# Design review: a minibinder for an actinomycete carboxyltransferase domain-containing protein

The binder covers a surface where one helix of the target lies beside several strands and their adjoining loops. The helix presents an arginine, two aspartates and two leucines, and the strands add a tryptophan, a tyrosine, a valine and more charged side chains. The target is a carboxyltransferase domain-containing protein from Actinomycetes, and the sequence used may be just one domain of it.

Target sequence: MHTTAGCLVVAVQTRAELDAALDEAVDLLQPAAITEQVGISVTRLAPGRYEARLNSKVPPGVTLERWASELR

Starting binder, 88 residues: SPEELERRRMRELLIEGAKDPSLREAVLIFAKAAEKSGSPKELKKKIGFRAHDYIYLHLAEEGGVSPDVSFEMIREAAIEAAEEIEAQ

Predicted complex (target, then binder):
Amino acid sequence: MHTTAGCLVVAVQTRAELDAALDEAVDLLQPAAITEQVGISVTRLAPGRYEARLNSKVPPGVTLERWASELR
Amino acid sequence: SPEELERRRMRELLIEGAKDPSLREAVLIFAKAAEKSGSPKELKKKIGFRAHDYIYLHLAEEGGVSPDVSFEMIREAAIEAAEEIEAQ
Repeated sequence: MHTTAGCLVVAVQTRAELDAALDEAVDLLQPAAITEQVGISVTRLAPGRYEARLNSKVPPGVTLERWASELR
Repeated sequence: SPEELERRRMRELLIEGAKDPSLREAVLIFAKAAEKSGSPKELKKKIGFRAHDYIYLHLAEEGGVSPDVSFEMIREAAIEAAEEIEAQ
């Protein structure tokens, strides 16, 4: 059984770290995403700060990258 | 002028960084979107966060450029860098 939370926060300080860190976070979530039959969303919170999460609104096998929603 | 020197420095940082294919692609994407944008908000509607943050993280890491840098200045630097990259 994989993690049941399905949420990882990613923080990077450099461009060189960005792709690898995000890809690793998504890869870590893939087993749980397959088990739960949902997709993964990656949300940009701030420069260099992101959240990867299981998301039932995203089709299985898909990773959706998005800006954080503006609350106003 | 100090503003022109800073813009030119950012331009040069982007051109040098474009030796990396990932940054090259991000510069071209950013510049194309920035040409049609009058504000950071308009720009974010036109590009994904990877291309956007590639530019900002690169400039911060390599040049110490603040994330608060004038949008117009980084916009012009990126457009100029993209023109030079494509001319090569």

All structures and binding effects described here are computed, with none measured. The binder makes most of its contacts through its fourth helix. Each variant is built on and compared with the reference, meaning the best design so far, and every change is to a binder residue.

## Gly48Tyr/Phe49Gly

Binder Gly48, in the loop before helix 4, only grazes target Trp67. Phe49, on that helix, nestles among target Leu22, Val42, Arg44, Tyr50, Glu65, Arg66 and Trp67. If Gly48Tyr/Phe49Gly is engineered into this binder, the target is predicted to find it a far looser partner. No reliable bound arrangement emerges. Glycine probably leaves the ring's pocket empty, and a tyrosine one position earlier does not appear to compensate.

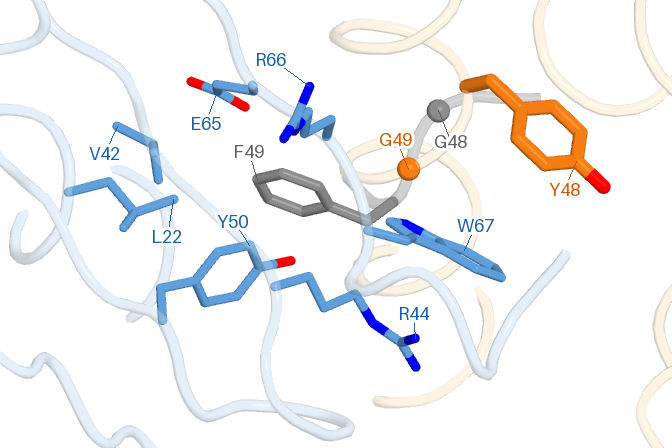
Phe49Gly and Gly48Tyr, with old side chains in gray, new ones in orange and target residues, including Leu22, Tyr50 and Trp67, in blue. Each close-up shows one of several predicted models, with close polar atoms joined by dashes; a bond that most other predictions lack is treated as absent in the text.

## Phe49Glu/His52Glu

On binder helix 4, Phe49 fills its pocket while His52 rests against target Trp67. As a variant of the reference, Phe49Glu/His52Glu is a much weaker binder in the prediction. Its position on the target is uncertain. Burying a carboxylate in place of a phenyl ring is likely costly, though either change could contribute.

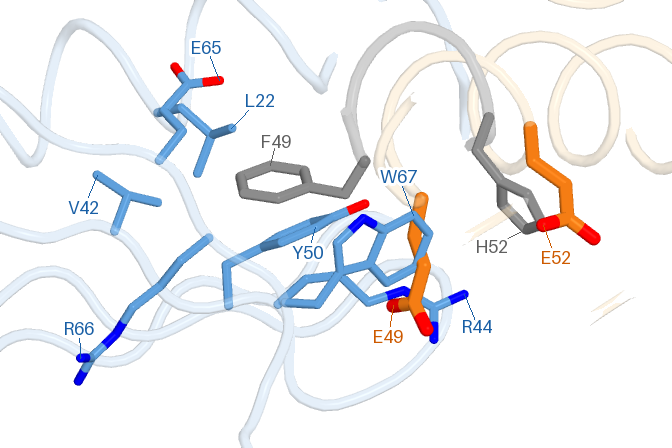
Phe49Glu/His52Glu laid onto the reference's pose, near target Leu22, Arg44, Glu65 and Trp67.

## Phe49Tyr/Glu61Thr

The binder's pocket residue Phe49 gains a hydroxyl, and Glu61, which meets target Thr14 from the far end of helix 4, is shortened. The variant is expected to keep roughly the affinity of the reference, and it is not carried forward. Tyr49 retains every pocket contact except target Val42, and Thr61 still meets target Thr14. The pocket seems to accept either aromatic ring.

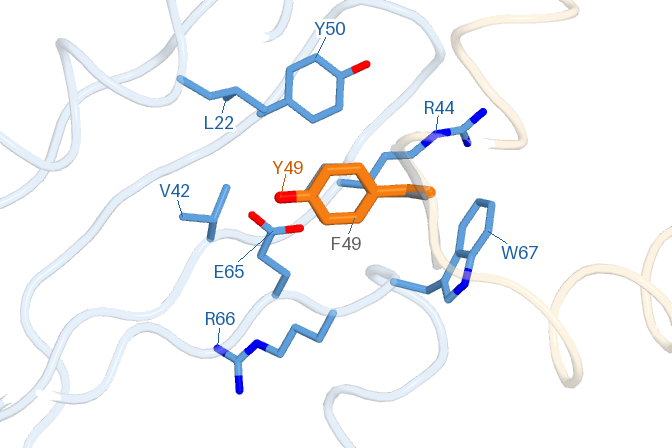
Phe49Tyr among target Leu22, Val42, Arg44, Tyr50 and Trp67.

## Tyr54Lys/Tyr56Trp

On binder helix 4, Tyr54 lies against target Arg15, Leu18 and Asp19, hydrogen bonding to the last, while Tyr56 has no lasting target contact. Predicted affinity following Tyr54Lys/Tyr56Trp turns out higher, and this variant becomes the reference. Lys54 stays against target Arg15 and Leu18 and forms a salt bridge with Asp19. Binder Trp56 and Asp53 both gain contact with target Pro47. The benefit could come from the charge pair, the broad indole against the proline, or both.

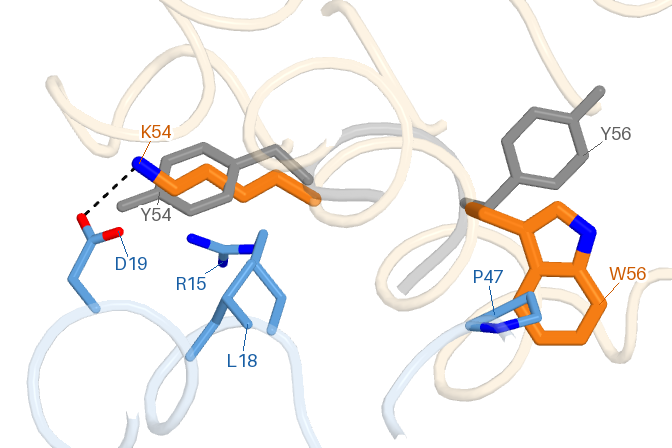
Tyr54Lys/Tyr56Trp with target Arg15, Leu18, Asp19 and Pro47.

## Arg50Tyr/Lys54Tyr

Binder Arg50, on helix 4, forms salt bridges with target Asp19, Asp23 and Glu65 and leans on Leu22. Binder Lys54 shares target Asp19. With both turned to tyrosine, the target is expected to find the binder a far looser partner. The binder's new Tyr50 touches target Leu18 and hydrogen bonds to Asp19, while its Tyr54 hydrogen bonds to target Arg15. These neutral contacts are apparently a poor exchange for the salt bridges.

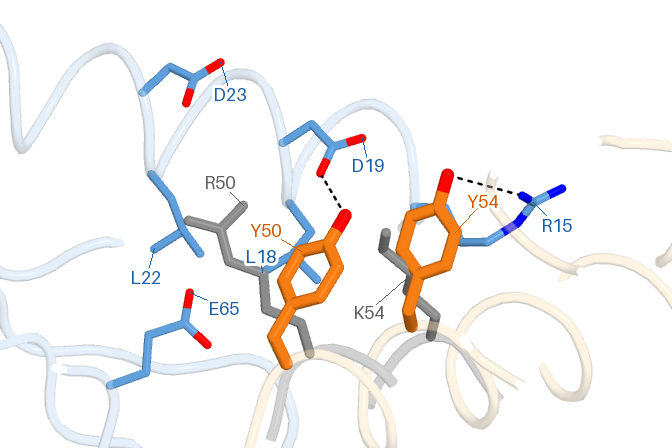
Arg50Tyr/Lys54Tyr with target Arg15, Leu18, Asp19, Asp23 and Glu65.

## Ile47Val/Arg50Ala

The binder's loop residue Ile47 makes a backbone hydrogen bond to target Trp67, and its Arg50 faces the acidic cluster of target Asp19, Asp23 and Glu65. Relative to the reference, Ile47Val/Arg50Ala is modelled as a much weaker binder. Val47 only brushes target Trp67, and Ala50 hardly reaches target Leu18. Lost charge pairing is a likely cause, although the loop change may add to it.

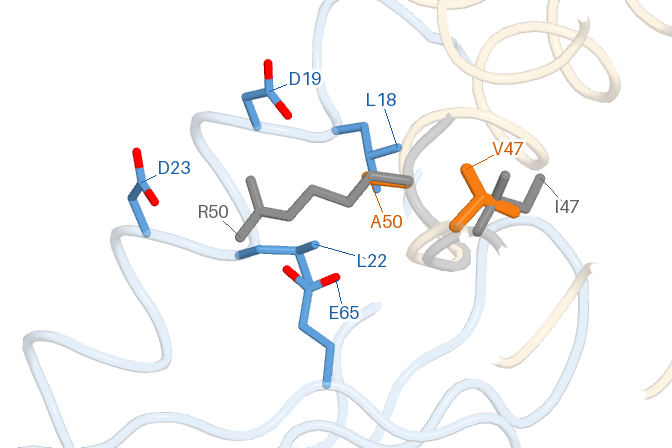
Arg50Ala and Ile47Val, with target Leu18, Asp19, Leu22, Asp23 and Glu65.

## Leu57Phe

Binder Leu57, on helix 4, sits against target Thr14, Arg15 and Gly48. The Leu57Phe variant is predicted to lose affinity for the target. The ring keeps those neighbors and adds target Val12 and Gln13, but binder Asp53 parts from target Pro47, and binder His58 from target Arg15. The extra bulk may shift the helix, so touching more residues need not mean a better fit.

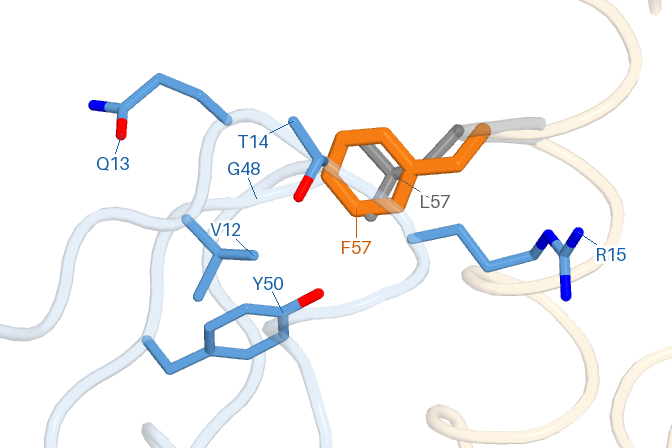
Leu57Phe with target Val12, Gln13, Thr14, Arg15 and Gly48.

## Leu23Phe/Phe49Gln

Leu23, on binder helix 2, contacts target Arg15, and binder Phe49 occupies the pocket beside target Trp67. Computed affinity following Leu23Phe/Phe49Gln turns out far lower. The binder cannot be placed with confidence. A polar amide is probably a poor substitute for the buried ring, though the effect of Leu23Phe cannot be separated out.

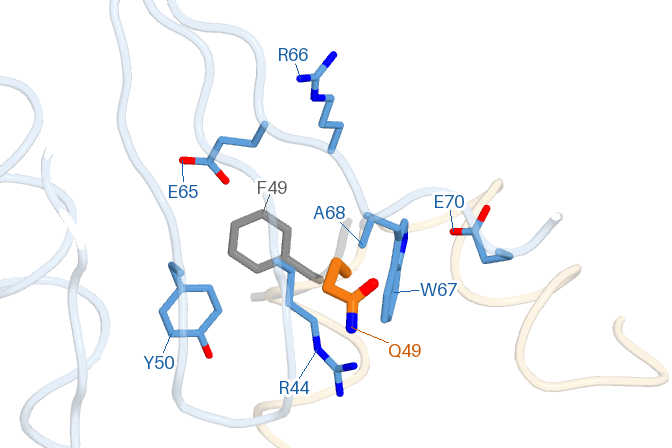
Phe49Gln, with the variant laid onto the reference's pose, near target Arg44, Tyr50, Glu65 and Trp67.

## Arg50Asp

This change reverses the charge of binder Arg50, the partner of target Asp19, Asp23 and Glu65. If Arg50Asp is built in, the target is predicted to find the binder a far looser partner. No dependable complex results. Made alone, the change shows that this position matters, most likely because the acidic cluster needs a positive partner and repels another carboxylate.

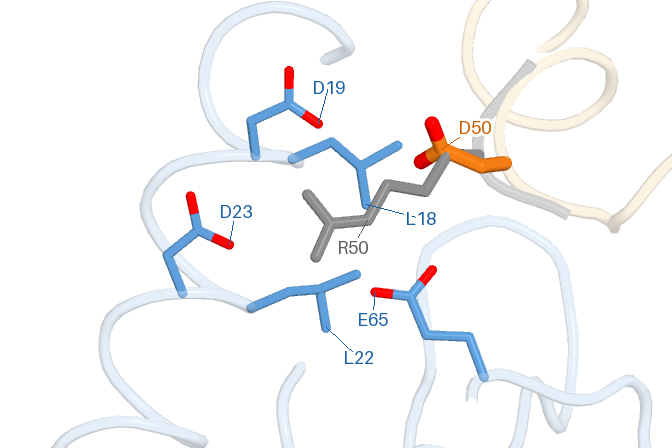
Arg50Asp laid onto the reference's pose, near target Asp19, Asp23 and Glu65.

## Asp53Glu/Leu57His

On binder helix 4, Asp53 pairs with target Arg44, hydrogen bonds to target Tyr50 and touches Pro47. Binder Leu57 adjoins target Thr14, Arg15 and Gly48. As a variant of the reference, Asp53Glu/Leu57His is computed to be a much weaker binder. Glu53 keeps both polar links but leaves target Pro47, and His57 retains only target Arg15. Binder Trp56 and Ile47 also lose their holds on target Pro47 and Trp67, respectively. The longer acid, the more polar ring or both may unseat the helix.

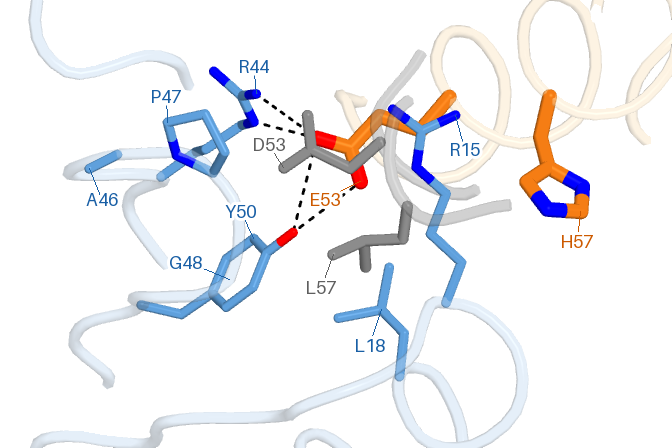
Asp53Glu/Leu57His with target Arg15, Arg44, Pro47, Gly48 and Tyr50.

## Ser22Glu

Ser22, on binder helix 2, makes only glancing contact with target Asp19. The Ser22Glu variant is expected to gain affinity, and it becomes the reference. Glu22 forms a salt bridge with target Arg15, which binder Asp20 already engages. The added attraction appears to outweigh the cost of placing an acid near target Asp19.

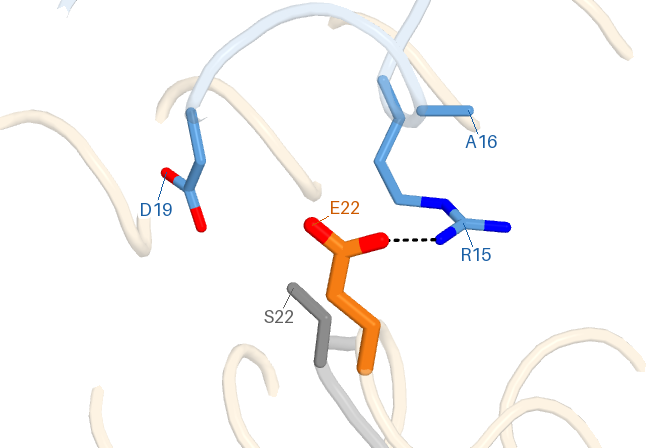
Ser22Glu with target Arg15, Ala16 and Asp19.

## Lys44Gln/Leu57Phe

Lys44, on binder helix 3, lies against target Trp67 and makes a backbone hydrogen bond to it. Binder Leu57 now touches target Thr14 and Arg15. Modelled affinity following Lys44Gln/Leu57Phe turns out lower. Gln44 preserves both interactions, while Phe57 again reaches target Val12 and Gln13, and binder Asp53 loses its close fit against target Arg44 and Pro47. Since Leu57Phe alone was unfavorable on the previous reference, it is the likelier cause.

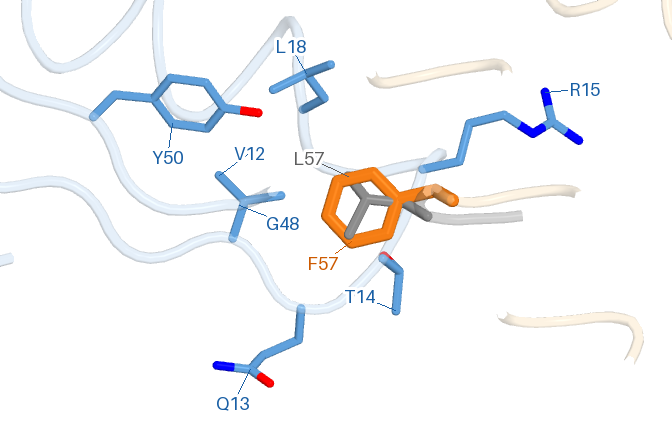
Leu57Phe with target Val12, Gln13, Thr14, Arg15, Leu18 and Gly48.

## Asp20Glu/Lys54Ser

The binder's loop residue Asp20 pairs with target Arg15, and its Lys54 runs past target Arg15 and Leu18 to Asp19. With Asp20Glu/Lys54Ser engineered in, the target is expected to find the binder a far looser partner. Glu20 keeps its salt bridge, but binder Glu22 loses its own, and Ser54 touches only target Arg15. Serine seems too short to reach the aspartate, and the lengthened acid may displace its neighbor.

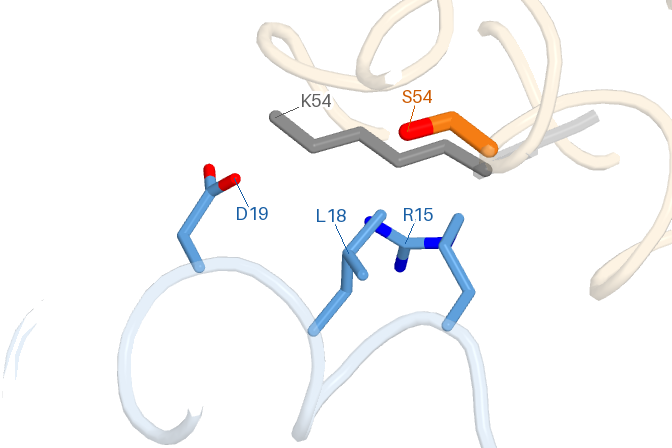
Lys54Ser with target Arg15, Leu18 and Asp19.

## Lys54Val

Here binder Lys54, with its salt bridge to target Asp19 and contacts with Arg15 and Leu18, changes alone. Compared with the reference, Lys54Val is predicted to be a much weaker binder. Val54 reaches only target Arg15, and binder Asp53 slips off target Pro47. This suggests that the position needs a long side chain whose polar tip can engage the aspartate.

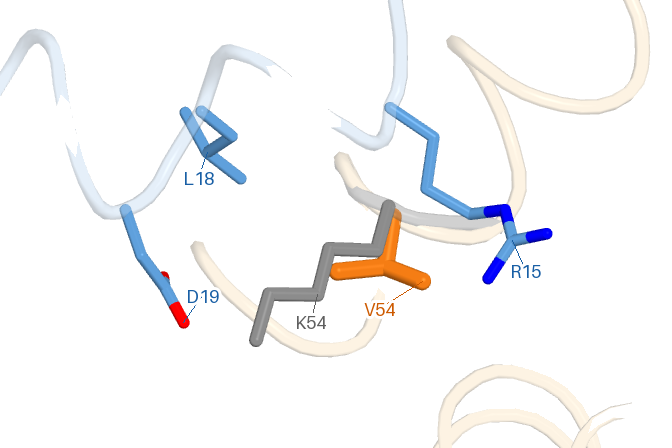
Lys54Val with target Arg15, Leu18 and Asp19.

## Arg50Asn/Lys54Arg

Binder Arg50 spans the target's acidic cluster, and binder Lys54 joins it at target Asp19. The Arg50Asn/Lys54Arg variant is computed to lose a great deal of affinity. Arg54 reproduces the lysine's contacts, whereas Asn50 merely skims target Leu18, Asp19 and Glu65. That points to the short, neutral asparagine as the probable cause, although Lys54Arg is not tested alone.

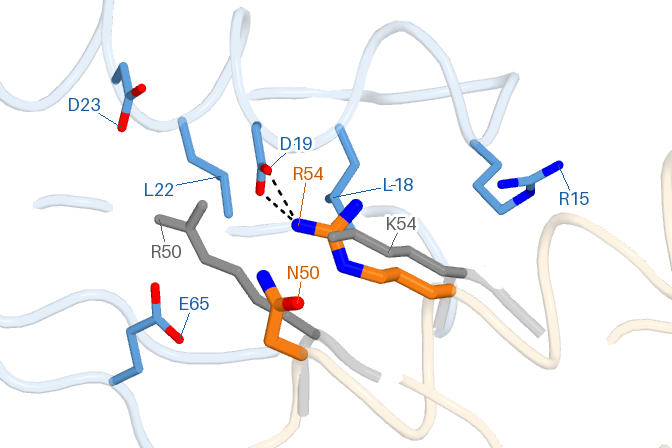
Arg50Asn/Lys54Arg with target Arg15, Leu18, Asp19, Asp23 and Glu65.

## Ile15Val/Glu61Phe

Ile15, on binder helix 1, has no persistent target contact. Binder Glu61 touches target Thr14 and hydrogen bonds to the backbone of target Arg15. Predicted affinity following Ile15Val/Glu61Phe turns out higher, and both changes are kept. Val15 likewise makes no steady contact, Phe61 rests on target Gln13, and binder Glu62 takes over the former contacts of Glu61. Added packing with the hydrogen bond preserved is a plausible explanation, but an indirect effect of Val15 cannot be excluded.

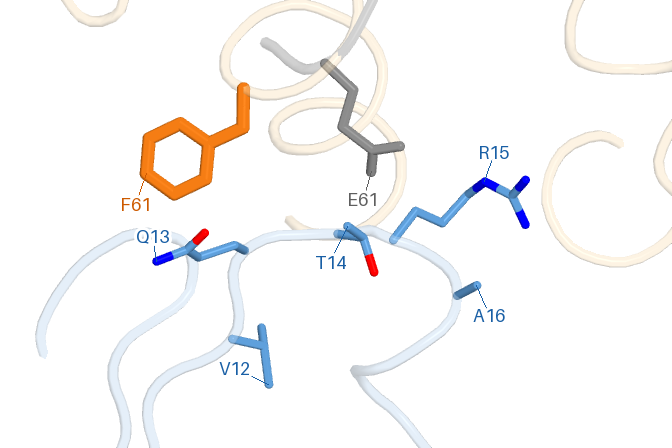
Glu61Phe with target Val12, Gln13, Thr14, Arg15 and Ala16.

## The final design: Ile15Val/Ser22Glu/Tyr54Lys/Tyr56Trp/Glu61Phe

This last reference is the best design overall. It is predicted to bind far better than the start, and its interface is modelled with confidence.

Final binder: SPEELERRRMRELLVEGAKDPELREAVLIFAKAAEKSGSPKELKKKIGFRAHDKIWLHLAFEGGVSPDVSFEMIREAAIEAAEEIEAQ

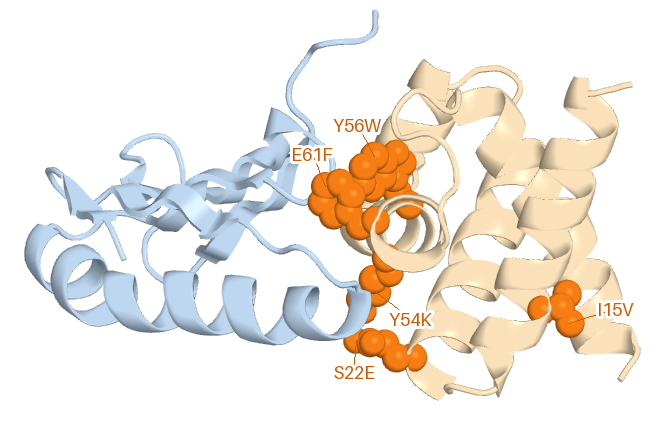
The whole final complex, with the target in pale blue, the binder in pale orange and side chains that differ from the start as orange spheres.

## What this target wants from a binder

The predictions favor a helix anchored by an aromatic ring at binder position 49, phenylalanine or apparently tyrosine, in the pocket lined by target Leu22, Tyr50 and Trp67. Beside it they favor long, positive side chains: binder Arg50 for target Asp19, Asp23 and Glu65, and binder Lys54 for target Asp19. The target's arginines call for acids, with binder Asp53 facing Arg44 and binder Asp20 and Glu22 facing Arg15.

Around this core, the favored design keeps leucine at 57 and the backbone hydrogen bonds from binder positions 44 and 47 to target Trp67. It also sets Trp56 on target Pro47 and Phe61 on target Gln13, although each arrives with a second change and cannot take sole credit.

The predictions argue against short, neutral or acidic residues at binder position 50, short ones at 54, and phenylalanine at 57. On the evidence of paired changes, they also discourage removing the ring at 49 or combining glutamate at 53 with histidine at 57.